Researcher: A helix methionine sits in this site, beside an exposed strand rich in glutamate. The target is a thioredoxin domain-containing protein from Coemansia, possibly just one domain of it, and the binder is a nanobody.

Target sequence: MPVTQISDLDELRTAIRSNDRVIVNFGAGCCKNCQIMEPIYDKLSNEYSNIVFISVPIDNDEAVVKKYKIEVIPTFKFFEHSVEAGEVTGAIVCALMKGVKMLTAV

Starting nanobody: QVQLVETGGGSVQAGDSLTLSCAASERVISTLNVGWYRQVPGKEREPVAALFASNDDTNYADSVEGRFTISRDNAKNTMYLRMSSLKPEDTAVYYCAASPSNFVFGPDAYWGQGTQVTVSS

Folding the sequences together gives this model.
């Protein structure tokens, strides 16, 4: 499935609550590490159709930054049944893969 | 080798409270990310709560938010799940988990053997 772009905090909360397995990539278009991770994130979204992959641009979005305590971009947060149970700070491919493995565990 | 042991499960009536405990064999509760999930046999696991060690940030499933509280007692090397306003749909086997990574229920996590919670209407 294509990555879902969400910029509204209420829409993001609804997506996390409405789906069993969600990954959220907090980033920005001008961020080099975010650009490095983008093709990897896109590939994963097509490989794992049972996970909803979301991208959230945090440019000038203080509400999202404060709510999710984003200090470094990219930051990936992992939600299983609406529980935030995983996090990757920075452009770390192997950590992103561990989070996907957590969400696909039965 | 870390071993986790859950206690405190049992049978209660709807509306009651129950506190589960999870004791670790090694002093890891203060340093590991911890959580609880539950499972009804034949169904997928359902995470209910997670607590990150670095900032004590707690996260809950929508189905239990406001009713369940995860906490830890580092001196006793034990974590807890306080469950209030219990409902029949909370009936499950409850498992604790402790993970050295930022993936509380990930492949590196240690798991307990579970404790049954049964809630009658």
């Amino acid at each position: 499935m294509p990555v879902t772009q969400i910029s509204d905090l209420d829409e993001l909360r609804t997506a996390i609550r409405s789906n069993d397995r969600v990954i959220v990539n907090f980033g920005a278009g001008c961020c080099k590490n975010c650009q490095i991770m983008e093709p990897i994130y896109d590939k994963l979204s097509n490989e794992y159709s049972n996970i909803v992959f979301i991208s959230v641009p945090i440019d000038n979005d203080e509400a999202v930054v404060k709510k999710y305590k984003i200090e470094v971009i990219p930051t990936f947060k992992f939600f299983e049944h609406s529980v935030e149970a995983g996090e990757v700070t920075g452009a770390i491919v192997c950590a992103l893969m561990k989070g996907v493995k957590m969400l696909t565990a039965v | 080798q870390v071993q986790l042991v859950e206690t405190g499960g049992g049978s209660v009536q709807a509306g009651d409270s129950l506190t589960l405990s999870c004791a670790a064999s090694e002093r890891v509760i203060s340093t590991l990310n911890v959580g609880w999930y539950r499972q009804v046999p034949g169904k997928e696991r359902e995470p209910v709560a997670a607590l990150f060690a670095s900032n004590d940030d707690t996260n809950y499933a929508d189905s239990v938010e406001g009713r369940f509280t995860i906490s830890r007692d580092n001196a006793k090397n034990t974590m807890y799940l306080r469950m209030s306003s219990l409902k029949p749909e909370d009936t499950a086997v409850y498992y604790c988990a402790a993970s050295p990574s930022n993936f509380v229920f990930g492949p590196d996590a240690y798991w307990g053997q579970g404790t049954q919670v049964t809630v009658s209407s």

Modeller: That is the target's M102, numbering sequentially along each chain rather than by an antibody scheme. Every structure and binding effect here is computed, with nothing measured. The nanobody's CDR3 lies against the target strand at A85 to E87 and the helix carrying K98 and M102, with CDR2 and the framework alongside. Each variant is compared with the incumbent, the best design so far.

Researcher: Tell me what F105->R with P107->D, both in CDR3, does to affinity for the target.

Modeller: It raises predicted affinity, and this variant becomes the incumbent. F105 rests on the target's A85 and M102. Arginine still lies against M102, but adds a salt bridge to target E80 and hydrogen bonds to the backbone of target M102 and A105. D107 gives up proline's contact with target K101. Elsewhere, binder F52 gains target G86, while binder D62 loses a hydrogen bond to target S82. Arginine's long stem and charged tip plausibly explain the gain, though the edits aren't separated.

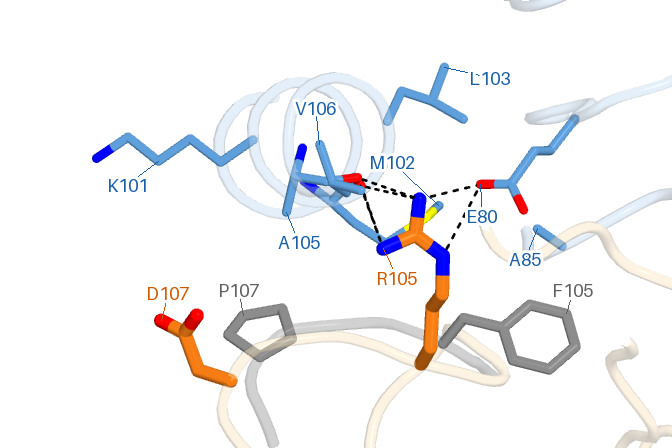
F105->R and P107->D near target E80, K101, M102 and A105, with old side chains gray, new ones orange and target residues blue. Throughout, dashed lines are the polar contacts of just the one model drawn; the description keeps to bonds found in a majority of the models.

Researcher: Does R105->I with G106->N, also in CDR3, make this binder stickier?

Modeller: No, it is predicted to be far less sticky, so the incumbent stays. No reliable bound arrangement emerges. Isoleucine cannot supply arginine's salt bridge or side-chain hydrogen bonds, and asparagine may restrict the loop where glycine only grazes target M102. Either could be responsible.

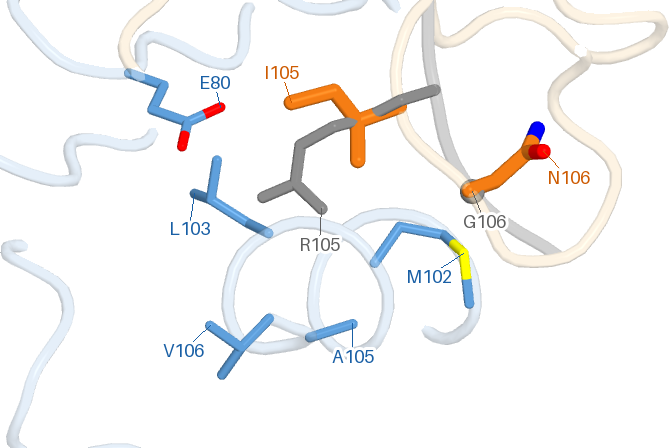
R105->I and G106->N near target E80, M102 and A105.

Researcher: Is binding lost with N59->S in CDR2?

Modeller: No, predicted binding improves, and the edit joins the incumbent. Asparagine simply leans on target E84. Serine keeps that contact and hydrogen-bonds to the E84 backbone, so its shorter side chain seems to put a hydroxyl at the right distance from the strand.

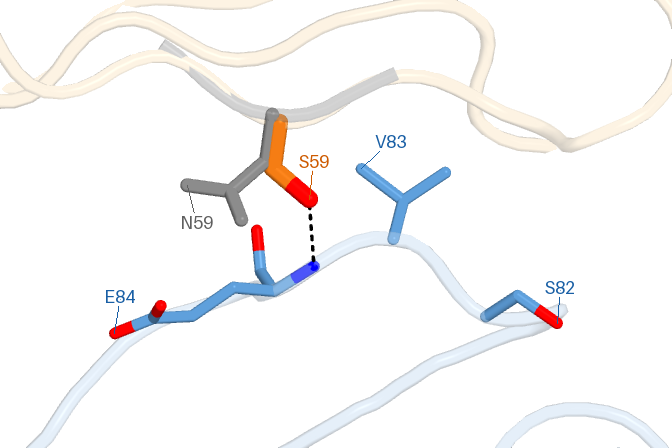
N59->S beside target S82, V83 and E84.

Researcher: Should S101->D in CDR3 be avoided?

Modeller: Not necessarily; it is about neutral in the prediction, and isn't carried forward. Serine has no lasting target contact, whereas aspartate forms a salt bridge with target K98. The cost of drawing both charges away from water may cancel the attraction.

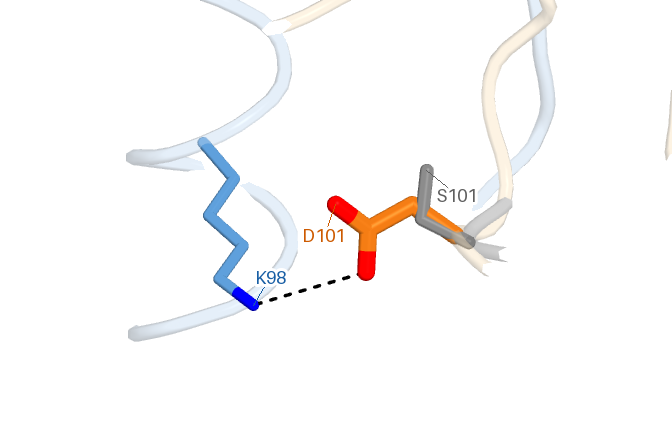
S101->D beside target K98.

Researcher: How is the thermodynamic favourability of binding affected by S59->G in CDR2 with G106->H in CDR3?

Modeller: It goes down sharply in the model, and the incumbent stands. Glycine loses serine's hydrogen bond and packing with target E84, and only brushes V83. Histidine reaches target K98, but may strain a loop shaped around glycine. The blame can't be divided.

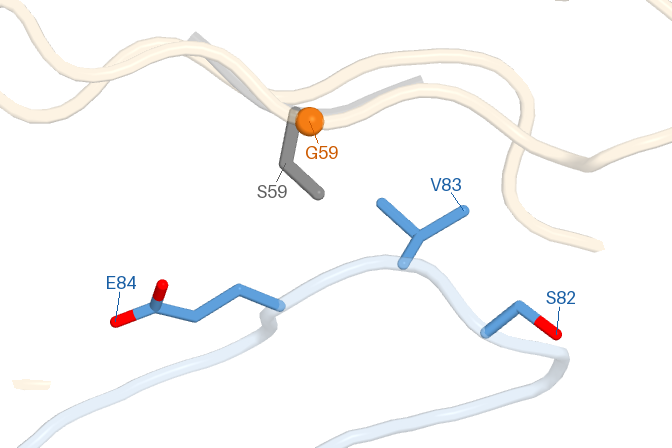
S59->G beside target S82, V83 and E84.

Researcher: Tell me what N102->R with F103->Y, in CDR3, does to affinity.

Modeller: It lowers predicted affinity, so neither is kept. Binder F103 nestles among the target's F78, G86, V88, K98, G99 and M102. Tyrosine retains those contacts and adds hydrogen bonds to the backbone of A95 and G99. Arginine trades binder N102's hydrogen bond to the target E87 backbone for packing on A95. The lost strand bond or the cost of burying a hydroxyl might outweigh the additions.

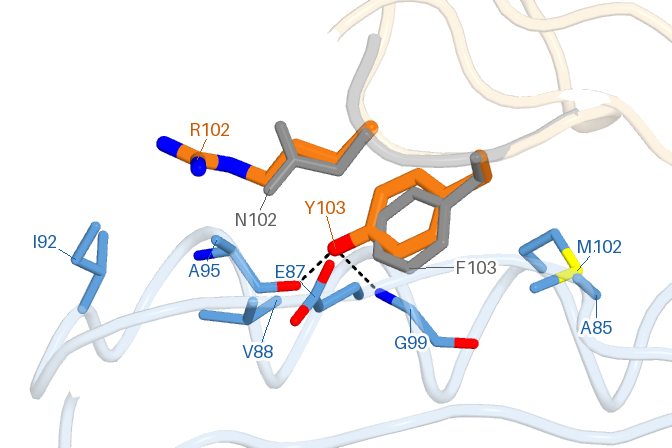
N102->R and F103->Y near target E87, V88, A95, G99 and M102.

Researcher: Does N102->Q with D108->E, in CDR3, make the binder stickier?

Modeller: Yes, stickier by prediction, and both enter the incumbent. Q102 holds target E87 through a backbone-to-backbone hydrogen bond. D108 has no persistent contact at this stage, while the longer glutamate forms a salt bridge with target K98. That reach may help, but neither edit is isolated, and S101->D bridges to the same lysine without a predicted gain.

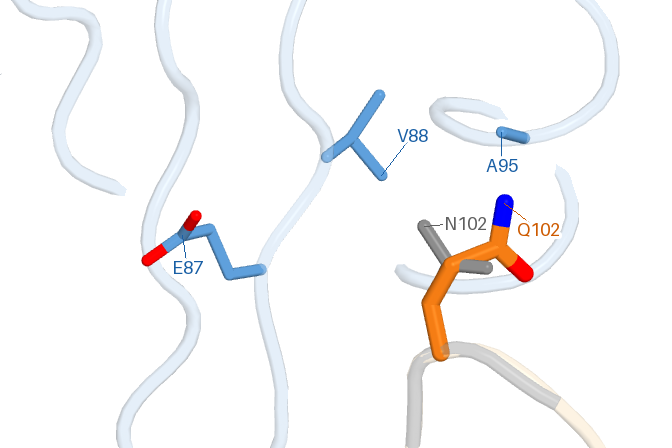
N102->Q near target E87, V88 and A95.

Researcher: Is binding lost with F103->N in CDR3?

Modeller: Yes, predicted binding declines, and the incumbent is unchanged. Of the pocket that surrounds the phenyl ring, asparagine touches only target M102. Binder Q102 gains a hydrogen bond to the target A95 backbone, which apparently can't make up for a small polar group in a largely greasy hollow.

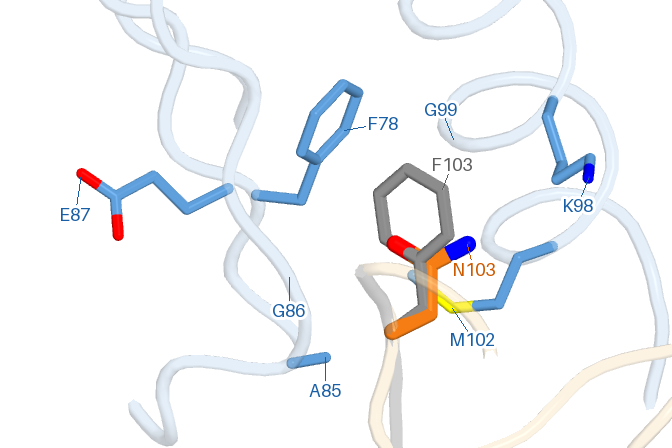
F103->N among target F78, G86, K98, G99 and M102.

Researcher: Should F52->S in CDR2 with G106->I in CDR3 be avoided?

Modeller: Yes, modelled binding drops steeply, so we keep the incumbent. F52 covers the target strand at E84, A85 and G86, and serine holds none of it. Isoleucine only skims target K98 and M102. Binder S59 picks up target V83, but framework Y37 loses its hydrogen bond to target E80. Uncovering the strand is a likely contributor.

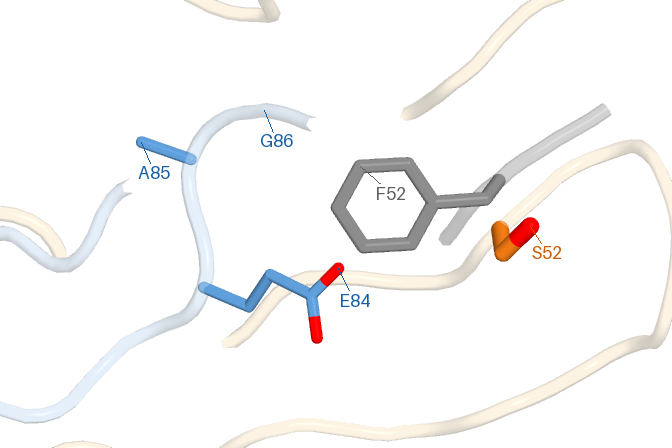
F52->S beside target E84, A85 and G86.

Researcher: How does thermodynamic favourability respond to F52->G with D57->S, both in CDR2?

Modeller: The computed favourability falls a long way, and neither edit is adopted. Glycine leaves the strand bare, and serine replaces D57's salt bridge to target K69 with a glancing contact. Again binder S59 gains V83 and Y37 loses E80. Packing and charge pairing disappear together, so their shares are unknown.

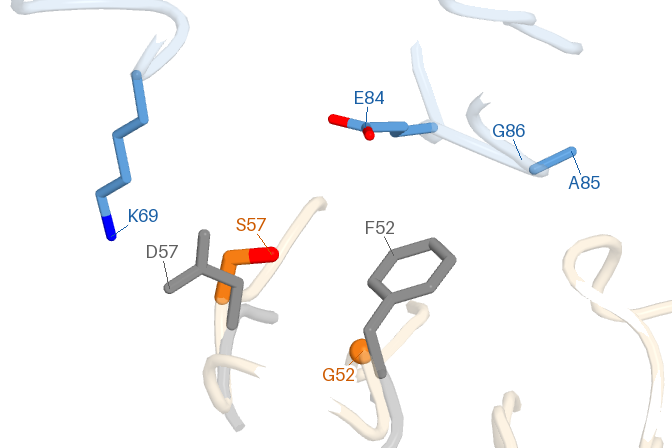
F52->G and D57->S near target K69, E84, A85 and G86.

Researcher: Tell me what F103->L with R105->Y, in CDR3, does to affinity.

Modeller: It lowers predicted affinity greatly, and the incumbent remains. The variant has no dependable pose to inspect. Leucine is hydrophobic but lacks the flat ring that fills the pocket, and tyrosine has no positive charge for target E80. I infer that two neighbouring anchors are disturbed at once.

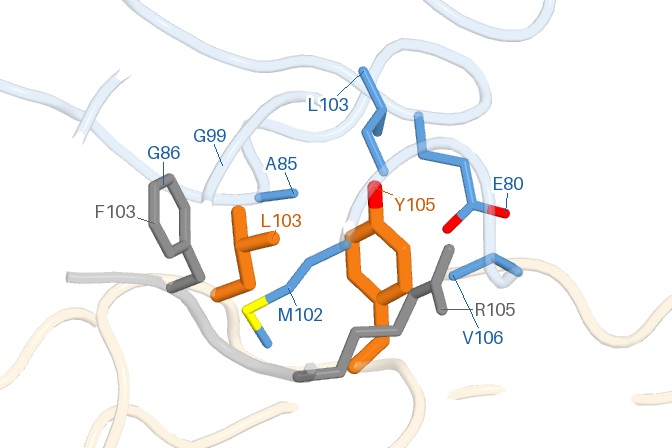
F103->L and R105->Y near target E80, G86, G99 and M102.

Researcher: Does F52->V in CDR2 with V104->Q in CDR3 make it stickier?

Modeller: No, less sticky in the prediction, so both are dropped. Valine reaches only target E84. Q104 preserves V104's packing and backbone hydrogen bond with target A85. Binder Y37, S59 and F103 lose contacts with target E80, E84 and G86 respectively, although S59 gains V83 and binder E65 pairs with target R17. The lost contacts point towards position 52, without clearing Q104.

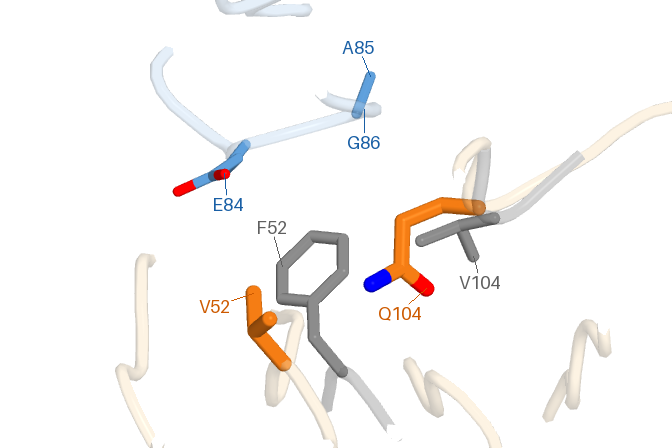
F52->V and V104->Q along target E84, A85 and G86.

Researcher: Is binding lost with F52->Q in CDR2?

Modeller: Yes, predicted binding declines heavily, and the incumbent holds. Glutamine hydrogen-bonds to the target E84 backbone but gives up the ring's packing along the strand. The Y37 bond to target E80 goes too, while binder S59 and E65 gain target V83 and R17. This edit stands alone, so it is the clearest sign that a polar bond is a poor substitute for the phenyl face.

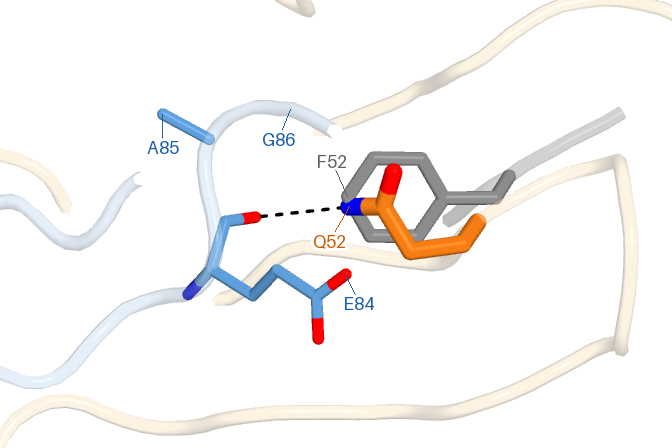
F52->Q beside target E84, A85 and G86.

Researcher: Should F52->W in CDR2 with G106->Q in CDR3 be avoided?

Modeller: Yes, binding is expected to drop markedly, so neither is retained. Tryptophan covers the same target residues as phenylalanine, and Q106 makes no stable contact. Binder Q102 adds a hydrogen bond to the target E87 backbone, and Y37 again loses E80. These contacts hardly explain so large a fall. The ring may be too bulky, or the loop may need its glycine.

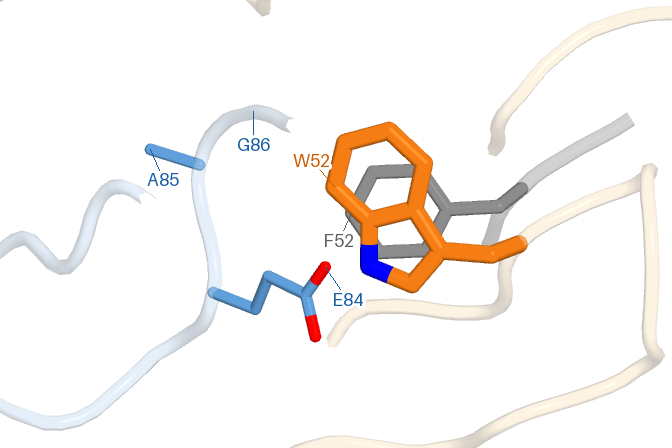
F52->W beside target E84, A85 and G86.

Researcher: How is thermodynamic favourability affected by F103->T in CDR3?

Modeller: It goes down in the model, leaving the incumbent in place. Threonine touches target G86 and M102 but loses F78, V88, K98 and G99. Like asparagine, it seems too small to span the pocket.

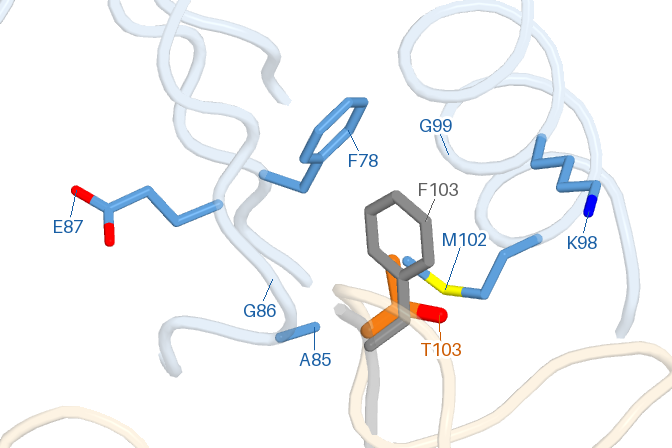
F103->T among target F78, G86, K98, G99 and M102.

Researcher: Tell me what A50->P in CDR2 with F103->N in CDR3 does to affinity.

Modeller: It lowers predicted affinity drastically, and the variant is set aside. No trustworthy pose is found. A50 only just meets target V83 and E84. Since F103->N alone costs less, proline appears to add damage, perhaps by distorting the binder strand leading to F52.

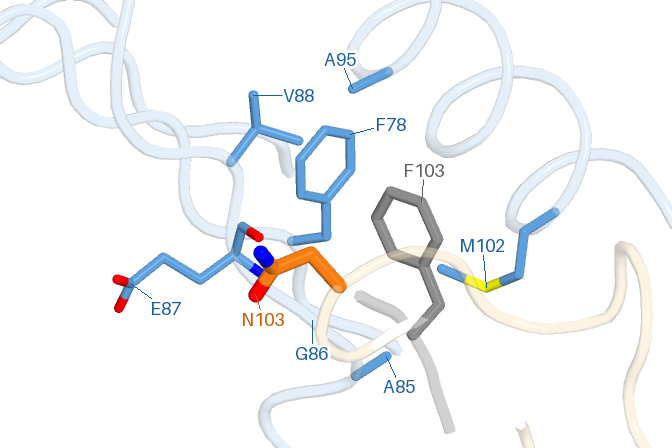
F103->N near target F78, G86, V88 and M102, with the variant overlaid on the incumbent's pose.

Researcher: Which design comes out best overall?

Modeller: The one carrying N59->S, N102->Q, F105->R, P107->D and D108->E. It is predicted to bind far better than the start, with a confidently modelled interface.

Final nanobody: QVQLVETGGGSVQAGDSLTLSCAASERVISTLNVGWYRQVPGKEREPVAALFASNDDTSYADSVEGRFTISRDNAKNTMYLRMSSLKPEDTAVYYCAASPSQFVRGDEAYWGQGTQVTVSS

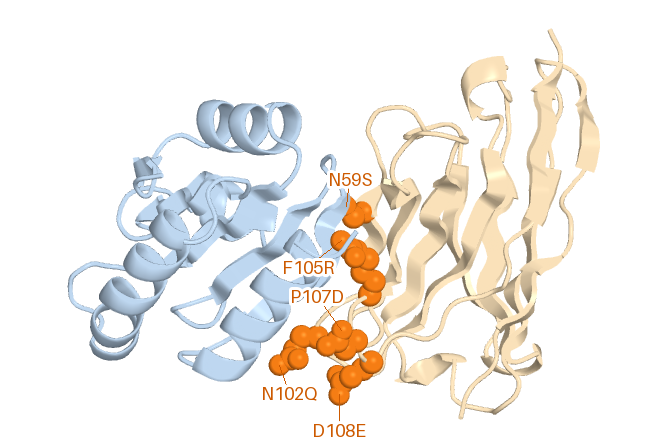
The whole final complex, with the target pale blue, the binder pale orange and side chains that differ from the start as orange spheres.

Researcher: So what does this target want from a binder?

Modeller: The predictions favour phenylalanine at binder 103, filling the pocket between strand and helix, and at 52, covering target E84 to G86. They favour arginine at 105, reaching target E80 and the helix-end backbone, and serine at 59, bonding to the E84 backbone. Binder Q102 and V104 pair with the target strand through their main chains. Around this core, binder E44, D57, D62 and E108 meet target R21, K69, R17 and K98, while Y37 and P47 contact E80.

The predictions argue against small or polar replacements for either phenylalanine, and against proline at 50. Keeping R105 and G106 looks prudent, although their replacements all come paired with other edits. An added salt bridge or hydrogen bond does not by itself ensure a predicted gain, least of all when it costs aromatic packing.